Binder design against TetR

A helical proline, close to two aspartates and several leucines, marks this site on the actinomycete regulatory protein TetR. The binder is a 72-residue helical miniprotein. All structures and binding effects here are computed rather than measured, and may be mistaken.

Target sequence: MGISGPGLYRHFAGKDAMLAELLVGISERLLAGGRMRVAEGGESPEAVLCALIDGHIDFALDDRPLITLHDRELDRLREADRKRVRQLQRQYVELWVEVVRQVHPGPSESRARAAVHAVFGLLNSTPHLGRPGALPGRTEMAELLHGLALGAFGAVAQESAADGSMAAAVPGA

Starting binder: QSRRALRSAFAIFLIFFLDRDDFSEEDFEELRRRGRAFAHDDPDFEELFEEMFEMFRRFGPDGFEFFRRFLQ

Predicted structure:
């Protein structure tokens, strides 16, 4: 018997619930994984930061369609589910910010937070990378992304009053 | 059975279906092509995606209920 496209797929009422399950779920898994890495990450904040980076790289390389789904469909979530995702993501960002500030205590909290968001943009670029045959394999890509993320955080540590930030850094300016 | 592969396969289906109410045979073939493109060099993902594709094609969205239990 033929399947009527409109009739059959109008009963896919679970699309919004499935979207929430996936997006809330990955947000929960990222946060839980980040917390575990902080708890197990060893004696130095540098080791913890590397563990956070590597855990996120595993997500970025292995779950690329979920990154695309999040970027395109977050606004489709029901309000309660979208608020939940934002809450989980905020907690995940703050987990990273705390570690980044332990590794690089000089920059302001807002600068560290901006760096974390920028690094997520870098790490979450994987859906936009070129053809599979034209790129290094997974191990080499993970090493490249790791080095780029560490380099980006290192650039945050090089905050200087010698540039246009001198006017912005002057109290009362 | 990889939970990551299952999540990714579900994401591909949702990316394709969220803005669509009507599906032609051409739409199903496009979905299949997109899934195979993500499966490049990963035969385990390709096999899982093909199974999900066939269940969805035969049973509609209810075919996904079987696979949703394995997202844990």
């Amino acid at each position: 018997m033929g399947i009527s496209g409109p009739g059959l797929y109008r009963h896919f009422a679970g699309k919004d619930a499935m979207l929430a399950e996936l997006l809330v779920g990955i947000s929960e898994r990222l946060l839980a994984g980040g917390r575990m890495r902080v708890a197990e990450g060893g004696e130095s904040p540098e080791a913890v930061l590397c563990a956070l980076i590597d855990g996120h790289i595993d997500f970025a390389l292995d779950d690329r369609p979920l990154i695309t789904l999040h970027d395109r469909e977050l606004d489709r979530l029901r309000e309660a589910d979208r608020k939940r995702v934002r809450q989980l993501q905020r907690q995940y960002v703050e987990l990273w910010v705390e570690v980044v500030r332990q590794v690089h205590p000089g920059p302001s909290e807002s600068r560290a937070r901006a760096a974390v968001h920028a690094v997520f943009g870098l790490l979450n670029s994987t859906p936009h990378l070129g053809r599979p045959g034209a790129l290094p394999g997974r191990t080499e890509m993970a090493e490249l992304l790791h080095g780029l993320a560490l380099g980006a955080f290192g650039a945050v540590a090089q905050e200087s009053a010698a540039d246009g930030s001198m006017a912005a850094a002057v109290p009362g300016a | 059975q990889s939970r990551r592969a299952l999540r990714s396969a579900f994401a591909i289906f949702l990316i394709f279906f969220l803005d669509r109410d009507d599906f032609s045979e051409e739409d199903f073939e496009e979905l299949r092509r997109r899934g195979r493109a993500f499966a490049h060099d990963d035969p385990d993902f390709e096999e899982l995606f093909e199974e999900m594709f066939e269940m969805f094609r035969r049973f509609g969205p209810d075919g996904f209920e079987f696979f949703r239990r394995f997202l844990q």

Every replacement is made in the running best, initially the starting binder, and judged against it.

1. Problem: What would you expect from arginine 20 to leucine with arginine 34 to glutamine? Solution: Expect roughly unchanged binding. The binder's loop residue Arg20 only grazes target Lys15, and leucine merely brushes Lys15 and Tyr9. Position 34, in helix 2, makes no lasting contact either way. Neither replacement is kept.

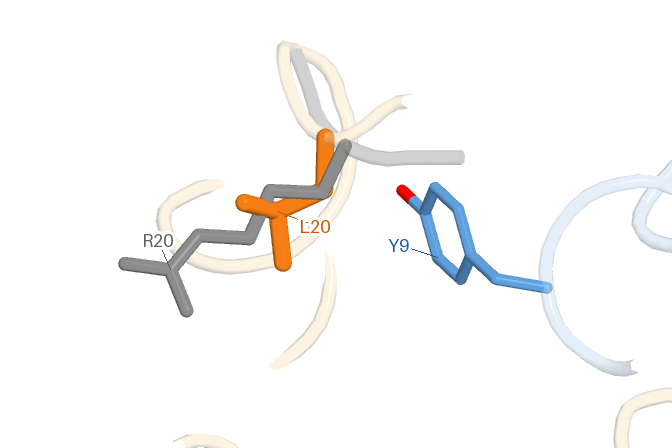
Arginine 20 to leucine near target Tyr9, with the old side chain gray, the new one orange and the target blue. These views use one predicted model apiece and draw its polar contacts as dashes; the text counts only contacts that most of the models share.

2. Problem: How is binding affected by serine 8 to asparagine with arginine 68 to leucine? Solution: Positively, the prediction says. In helix 1, Asn8 keeps serine's contact with target Pro65 and adds hydrogen bonds to target Asp63 and the Asp62 backbone, plausibly because its amide reaches farther. In helix 4, Leu68 stays against target Met18 but gives up arginine's salt bridge to Glu21. The binder also shifts, and neither replacement can be credited alone. Both are kept.

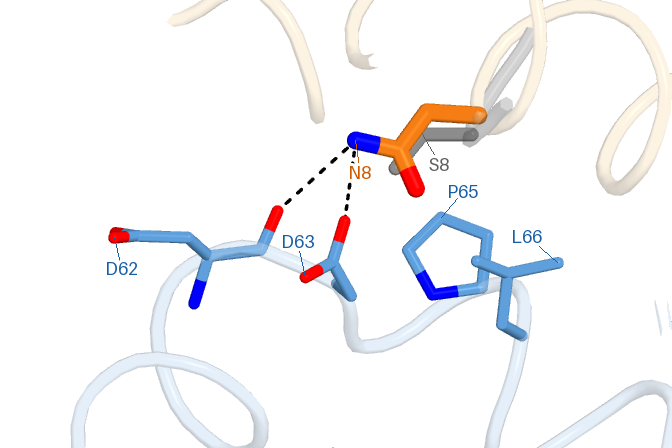
Serine 8 to asparagine, with target Asp62, Asp63, Pro65 and Leu66.

3. Problem: Would arginine 20 to leucine with aspartate 22 to glutamate make binding worse or better? Solution: Far worse, as modelled. Neither new loop residue holds a contact. Binder Leu18 loses its backbone hydrogen bond to target Arg76, and binder His40 leaves target Pro132, suggesting an indirect effect through loop shape. The running best stands.

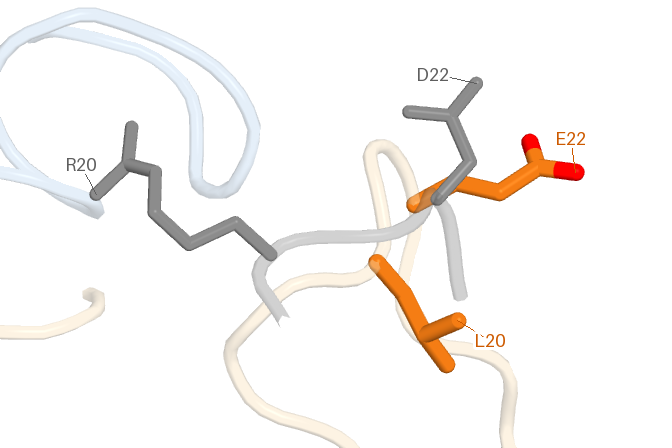
Arginine 20 to leucine and aspartate 22 to glutamate, with the old binder overlaid on the new pose.

4. Problem: Should you worry about phenylalanine 10 to alanine, proline 61 to glutamine and phenylalanine 67 to isoleucine? Solution: No, binding is predicted to improve. Ala10, though small, still meets target Met18 and Leu22. In helix 4, Gln61 hydrogen-bonds to target Lys15, which proline's side chain cannot do, and Ile67 gains hydrophobic contact with target Met18. Any of these may contribute, and all three carry forward.

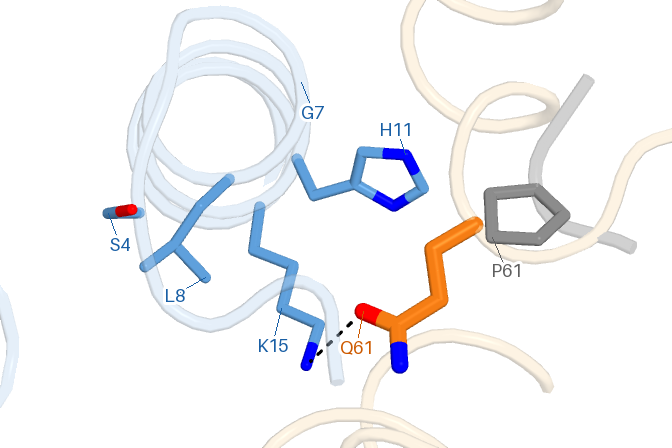
Proline 61 to glutamine, with target Gly7, His11 and Lys15.

5. Problem: Would arginine 20 to leucine with phenylalanine 38 to histidine give a stronger or weaker binder? Solution: Weaker, by prediction. Position 20 keeps its backbone hydrogen bond to target Lys15, and position 38, in helix 2, still rests on target Pro65. The cost may lie elsewhere: binder Gln61 loses its hydrogen bond and binder Ala10 leaves target Met18. The design is dropped.

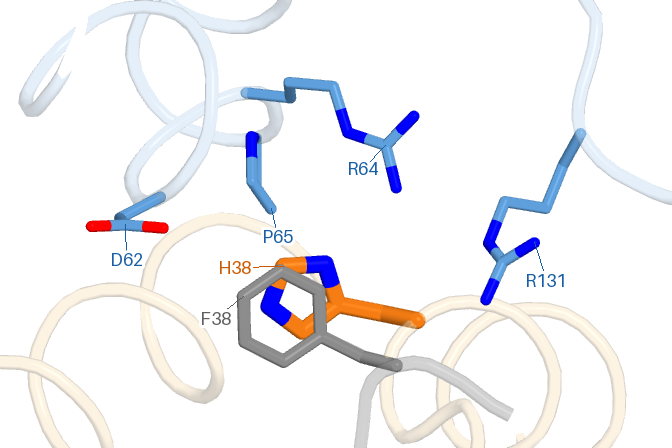
Phenylalanine 38 to histidine, with target Asp62, Arg64, Pro65 and Arg131.

6. Problem: What would you anticipate from phenylalanine 38 to aspartate, aspartate 62 to leucine and arginine 69 to glycine? Solution: A steep predicted decline. Short, charged Asp38 hardly reaches target Pro65, where the ring used to rest, and the binder shifts. Binder positions 62 and 69 have little or no contact before or after, though glycine may loosen helix 4. None is kept.

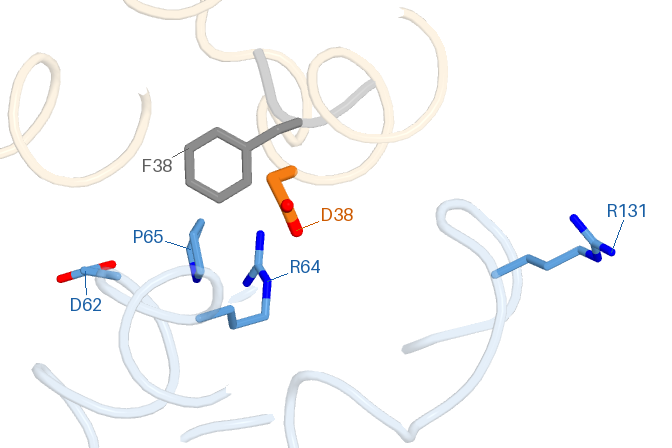
Phenylalanine 38 to aspartate, with target Asp62, Arg64, Pro65 and Arg131.

7. Problem: What would you expect from asparagine 8 to phenylalanine with phenylalanine 38 to glutamine? Solution: Expect much weaker binding. The binder cannot be placed reliably, so its new contacts are unknown. Phenylalanine cannot supply Asn8's hydrogen bond to the target Asp62 backbone, and glutamine removes a ring from target Pro65. Either could matter, and both are discarded.

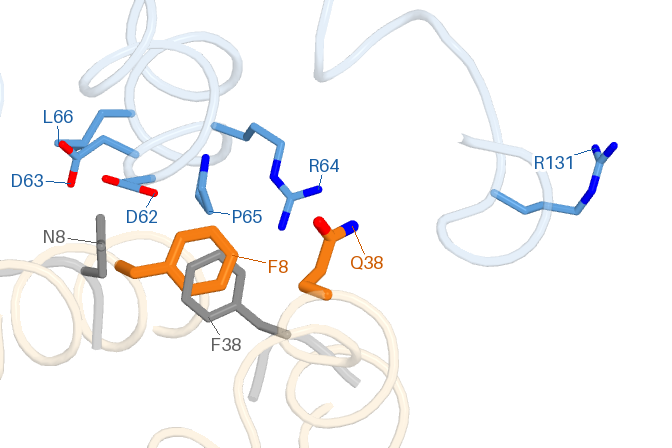
Asparagine 8 to phenylalanine and phenylalanine 38 to glutamine, with target Asp62, Asp63 and Pro65.

8. Problem: How is binding affected by asparagine 8 to tyrosine, alanine 37 to glycine and phenylalanine 64 to tyrosine? Solution: Very negatively, as computed. Again no trustworthy arrangement emerges. This second aromatic at position 8 suggests crowding near target Pro65. However, glycine may weaken helix 2, and Tyr64 adds a hydroxyl where phenylalanine meets target Lys15 and Met18. The running best stays.

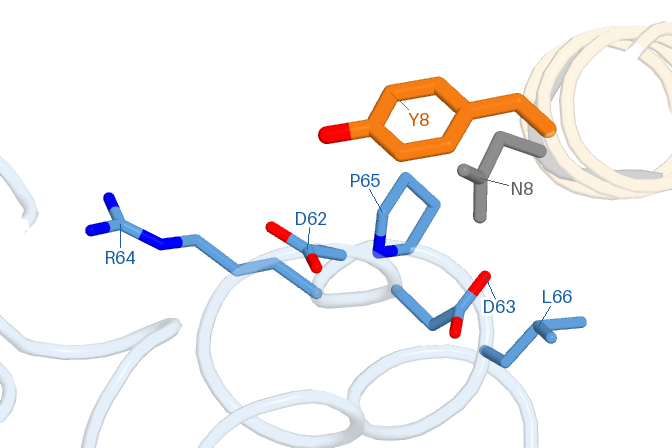
Asparagine 8 to tyrosine, with target Asp62, Asp63 and Pro65.

9. Problem: Would phenylalanine 38 to histidine with arginine 69 to proline make binding worse or better? Solution: Better, as predicted. His38 keeps a ring on target Pro65, binder position 69 stays off the interface, and binder His40 regains target Pro132. His38 also appears in the weaker design 5, so its partner seems to matter, but the contacts do not explain how Pro69 would help. Both carry forward.

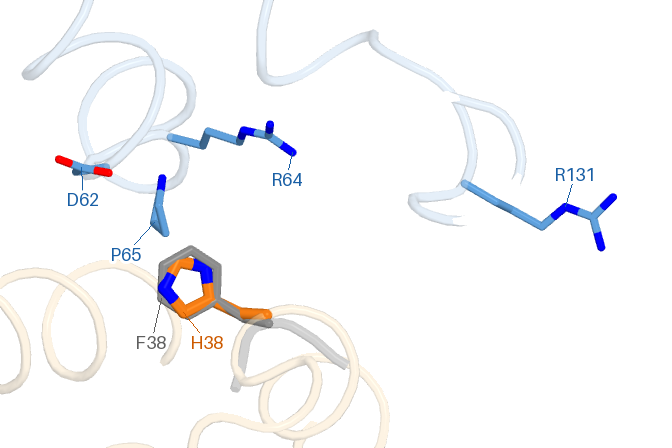
Phenylalanine 38 to histidine, with target Arg64 and Pro65.

10. Problem: Should you worry about phenylalanine 16 to histidine with proline 43 to glutamate? Solution: Yes, binding is predicted to worsen. These positions, in helices 1 and 3, engage the target neither before nor after, so contacts leave the decline unexplained. Neither replacement is kept.

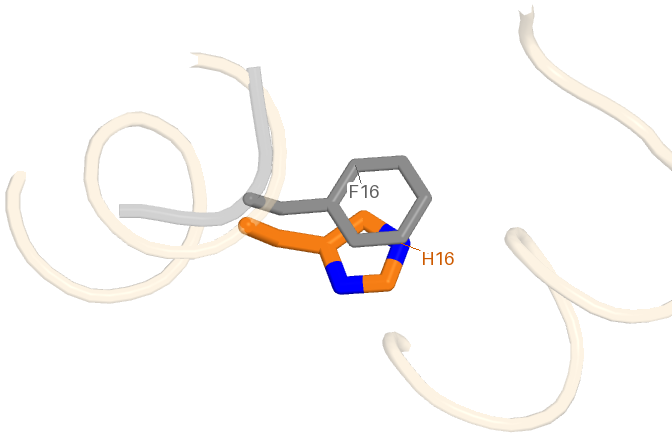
Phenylalanine 16 to histidine, with no target residue near enough to draw.

11. Problem: Would histidine 38 to phenylalanine with glutamine 61 to proline give a stronger or weaker binder? Solution: Neither; predicted binding is comparable. Phe38 touches target Arg64 as well as Pro65, while Pro61 meets target Lys15 without glutamine's hydrogen bond. These reversions may offset each other, or each may matter little. The running best retains His38 and Gln61.

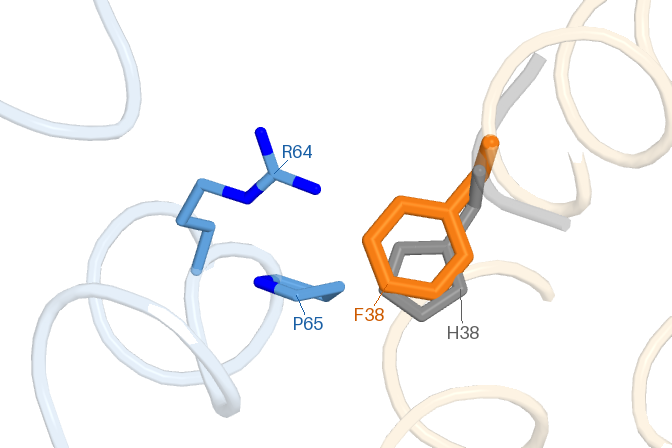
Histidine 38 to phenylalanine, with target Arg64 and Pro65.

12. Problem: What would you anticipate from leucine 18 to tyrosine, aspartate 19 to histidine and leucine 68 to proline? Solution: A predicted decline. In helix 1, Tyr18 gains a hydrogen bond to target Asp16, and His19 trades charge repulsion with target Glu73 for a hydrogen bond. But position 68 leaves target Ala17, Met18 and Glu21 for Tyr9, and the binder shifts. Proline may distort helix 4 enough to outweigh the gains. None is kept.

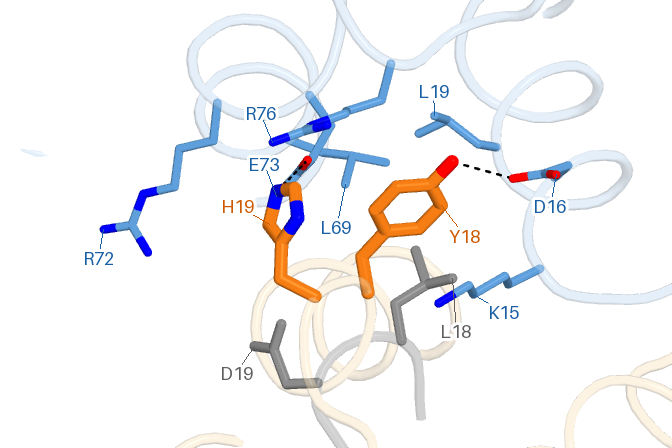
Leucine 18 to tyrosine and aspartate 19 to histidine, with target Lys15, Asp16, Glu73 and Arg76.

13. Problem: What would you expect from isoleucine 12 to glutamate with leucine 71 to arginine? Solution: Expect far weaker binding. Glu12 puts a charge against nonpolar target Pro65, where isoleucine sat. In helix 4, Arg71 loses leucine's hold on target Met18 and Glu21, and the binder moves. Either charge plausibly spoils hydrophobic packing. Both are dropped.

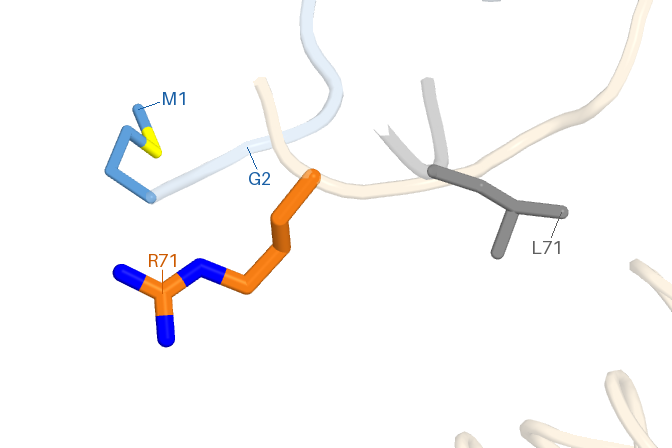
Leucine 71 to arginine, with target Met1 and Gly2 and the old binder overlaid on the new pose.

14. Problem: How is binding affected by arginine 7 to lysine, aspartate 62 to serine and leucine 71 to arginine? Solution: Very negatively, the prediction says. Lys7 keeps target Leu22 but leaves Arg29, and Ser62 loses only a glancing contact with target His11. Arg71 again abandons target Met18 and Glu21 as the binder shifts, making it the likeliest cause, though it is never tested alone. The running best holds.

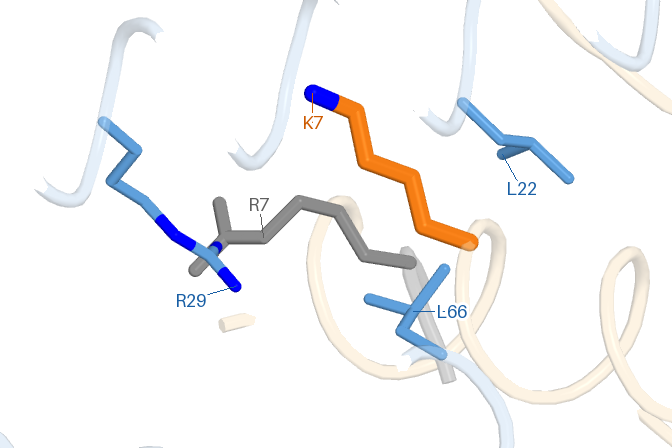
Arginine 7 to lysine, with target Leu22, Arg29 and Leu66.

15. Problem: Would leucine 14 to isoleucine with leucine 68 to tyrosine make binding worse or better? Solution: Worse, as modelled. Helix 1's Leu14 nestles among target Lys15, Met18, Leu19 and Leu69. Isoleucine loses Lys15 and Leu19, perhaps because it branches nearer the backbone. Bulkier Tyr68 exchanges target Ala17 for Phe12 and may share the blame. Neither is kept.

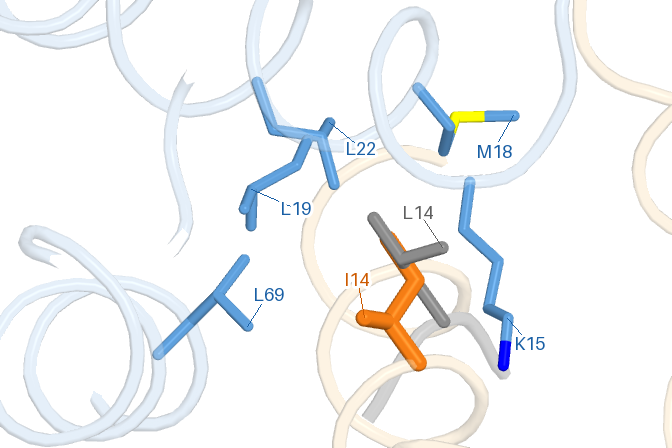
Leucine 14 to isoleucine, with target Lys15, Met18, Leu19 and Leu69.

16. Problem: Should you worry about arginine 7 to alanine with isoleucine 12 to leucine? Solution: No, predicted binding seems about the same. Leu12 preserves hydrophobic contact with target Pro65. Ala7 gives up most packing on target Leu22 but removes a positive charge beside target Arg29, so the effects may cancel. The running best is unchanged.

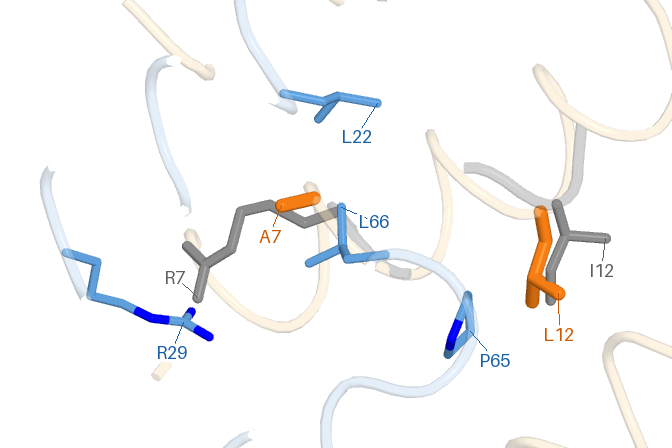
Arginine 7 to alanine and isoleucine 12 to leucine, with target Leu22, Arg29 and Pro65.

The overall best is design 9, which also carries the replacements from designs 2 and 4. It is predicted to bind far better than the start, with a confidently modelled interface.

Final binder: QSRRALRNAAAIFLIFFLDRDDFSEEDFEELRRRGRAHAHDDPDFEELFEEMFEMFRRFGQDGFEFILPFLQ

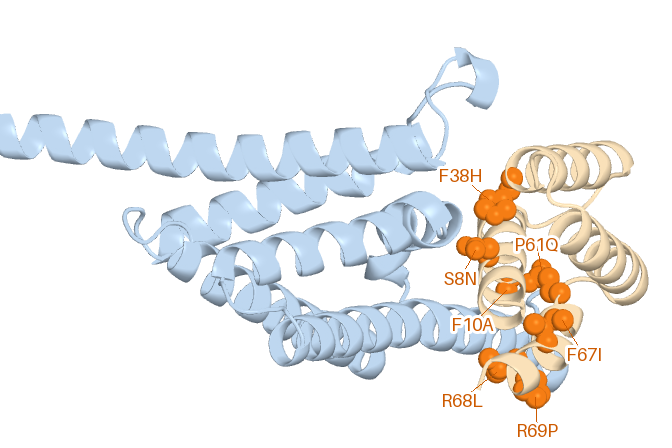
The final complex, with the target pale blue, the binder pale orange and side chains that differ from the start as orange spheres.

The predictions favor a hydrophobic face on binder helix 1: Ala11, isoleucine or leucine at 12, and Ile15 along target Pro65 to Leu69, with Leu14 reaching target Met18 and Leu19. Beside it they favor polar partners for target Asp62 and Asp63, supplied by Asn8's amide and the positive charge of Arg4, which is never varied. A ring at binder position 38, phenylalanine or histidine, suits target Pro65. On helix 4, nonpolar Phe64, Ile67, Leu68 and Leu71 gather around target Met18.

Because replacements always come in groups, the cautions are inferences. The predictions disfavor binders with aromatics at 8, charges at 12, 38 or 71, isoleucine at 14, or proline or tyrosine at 68.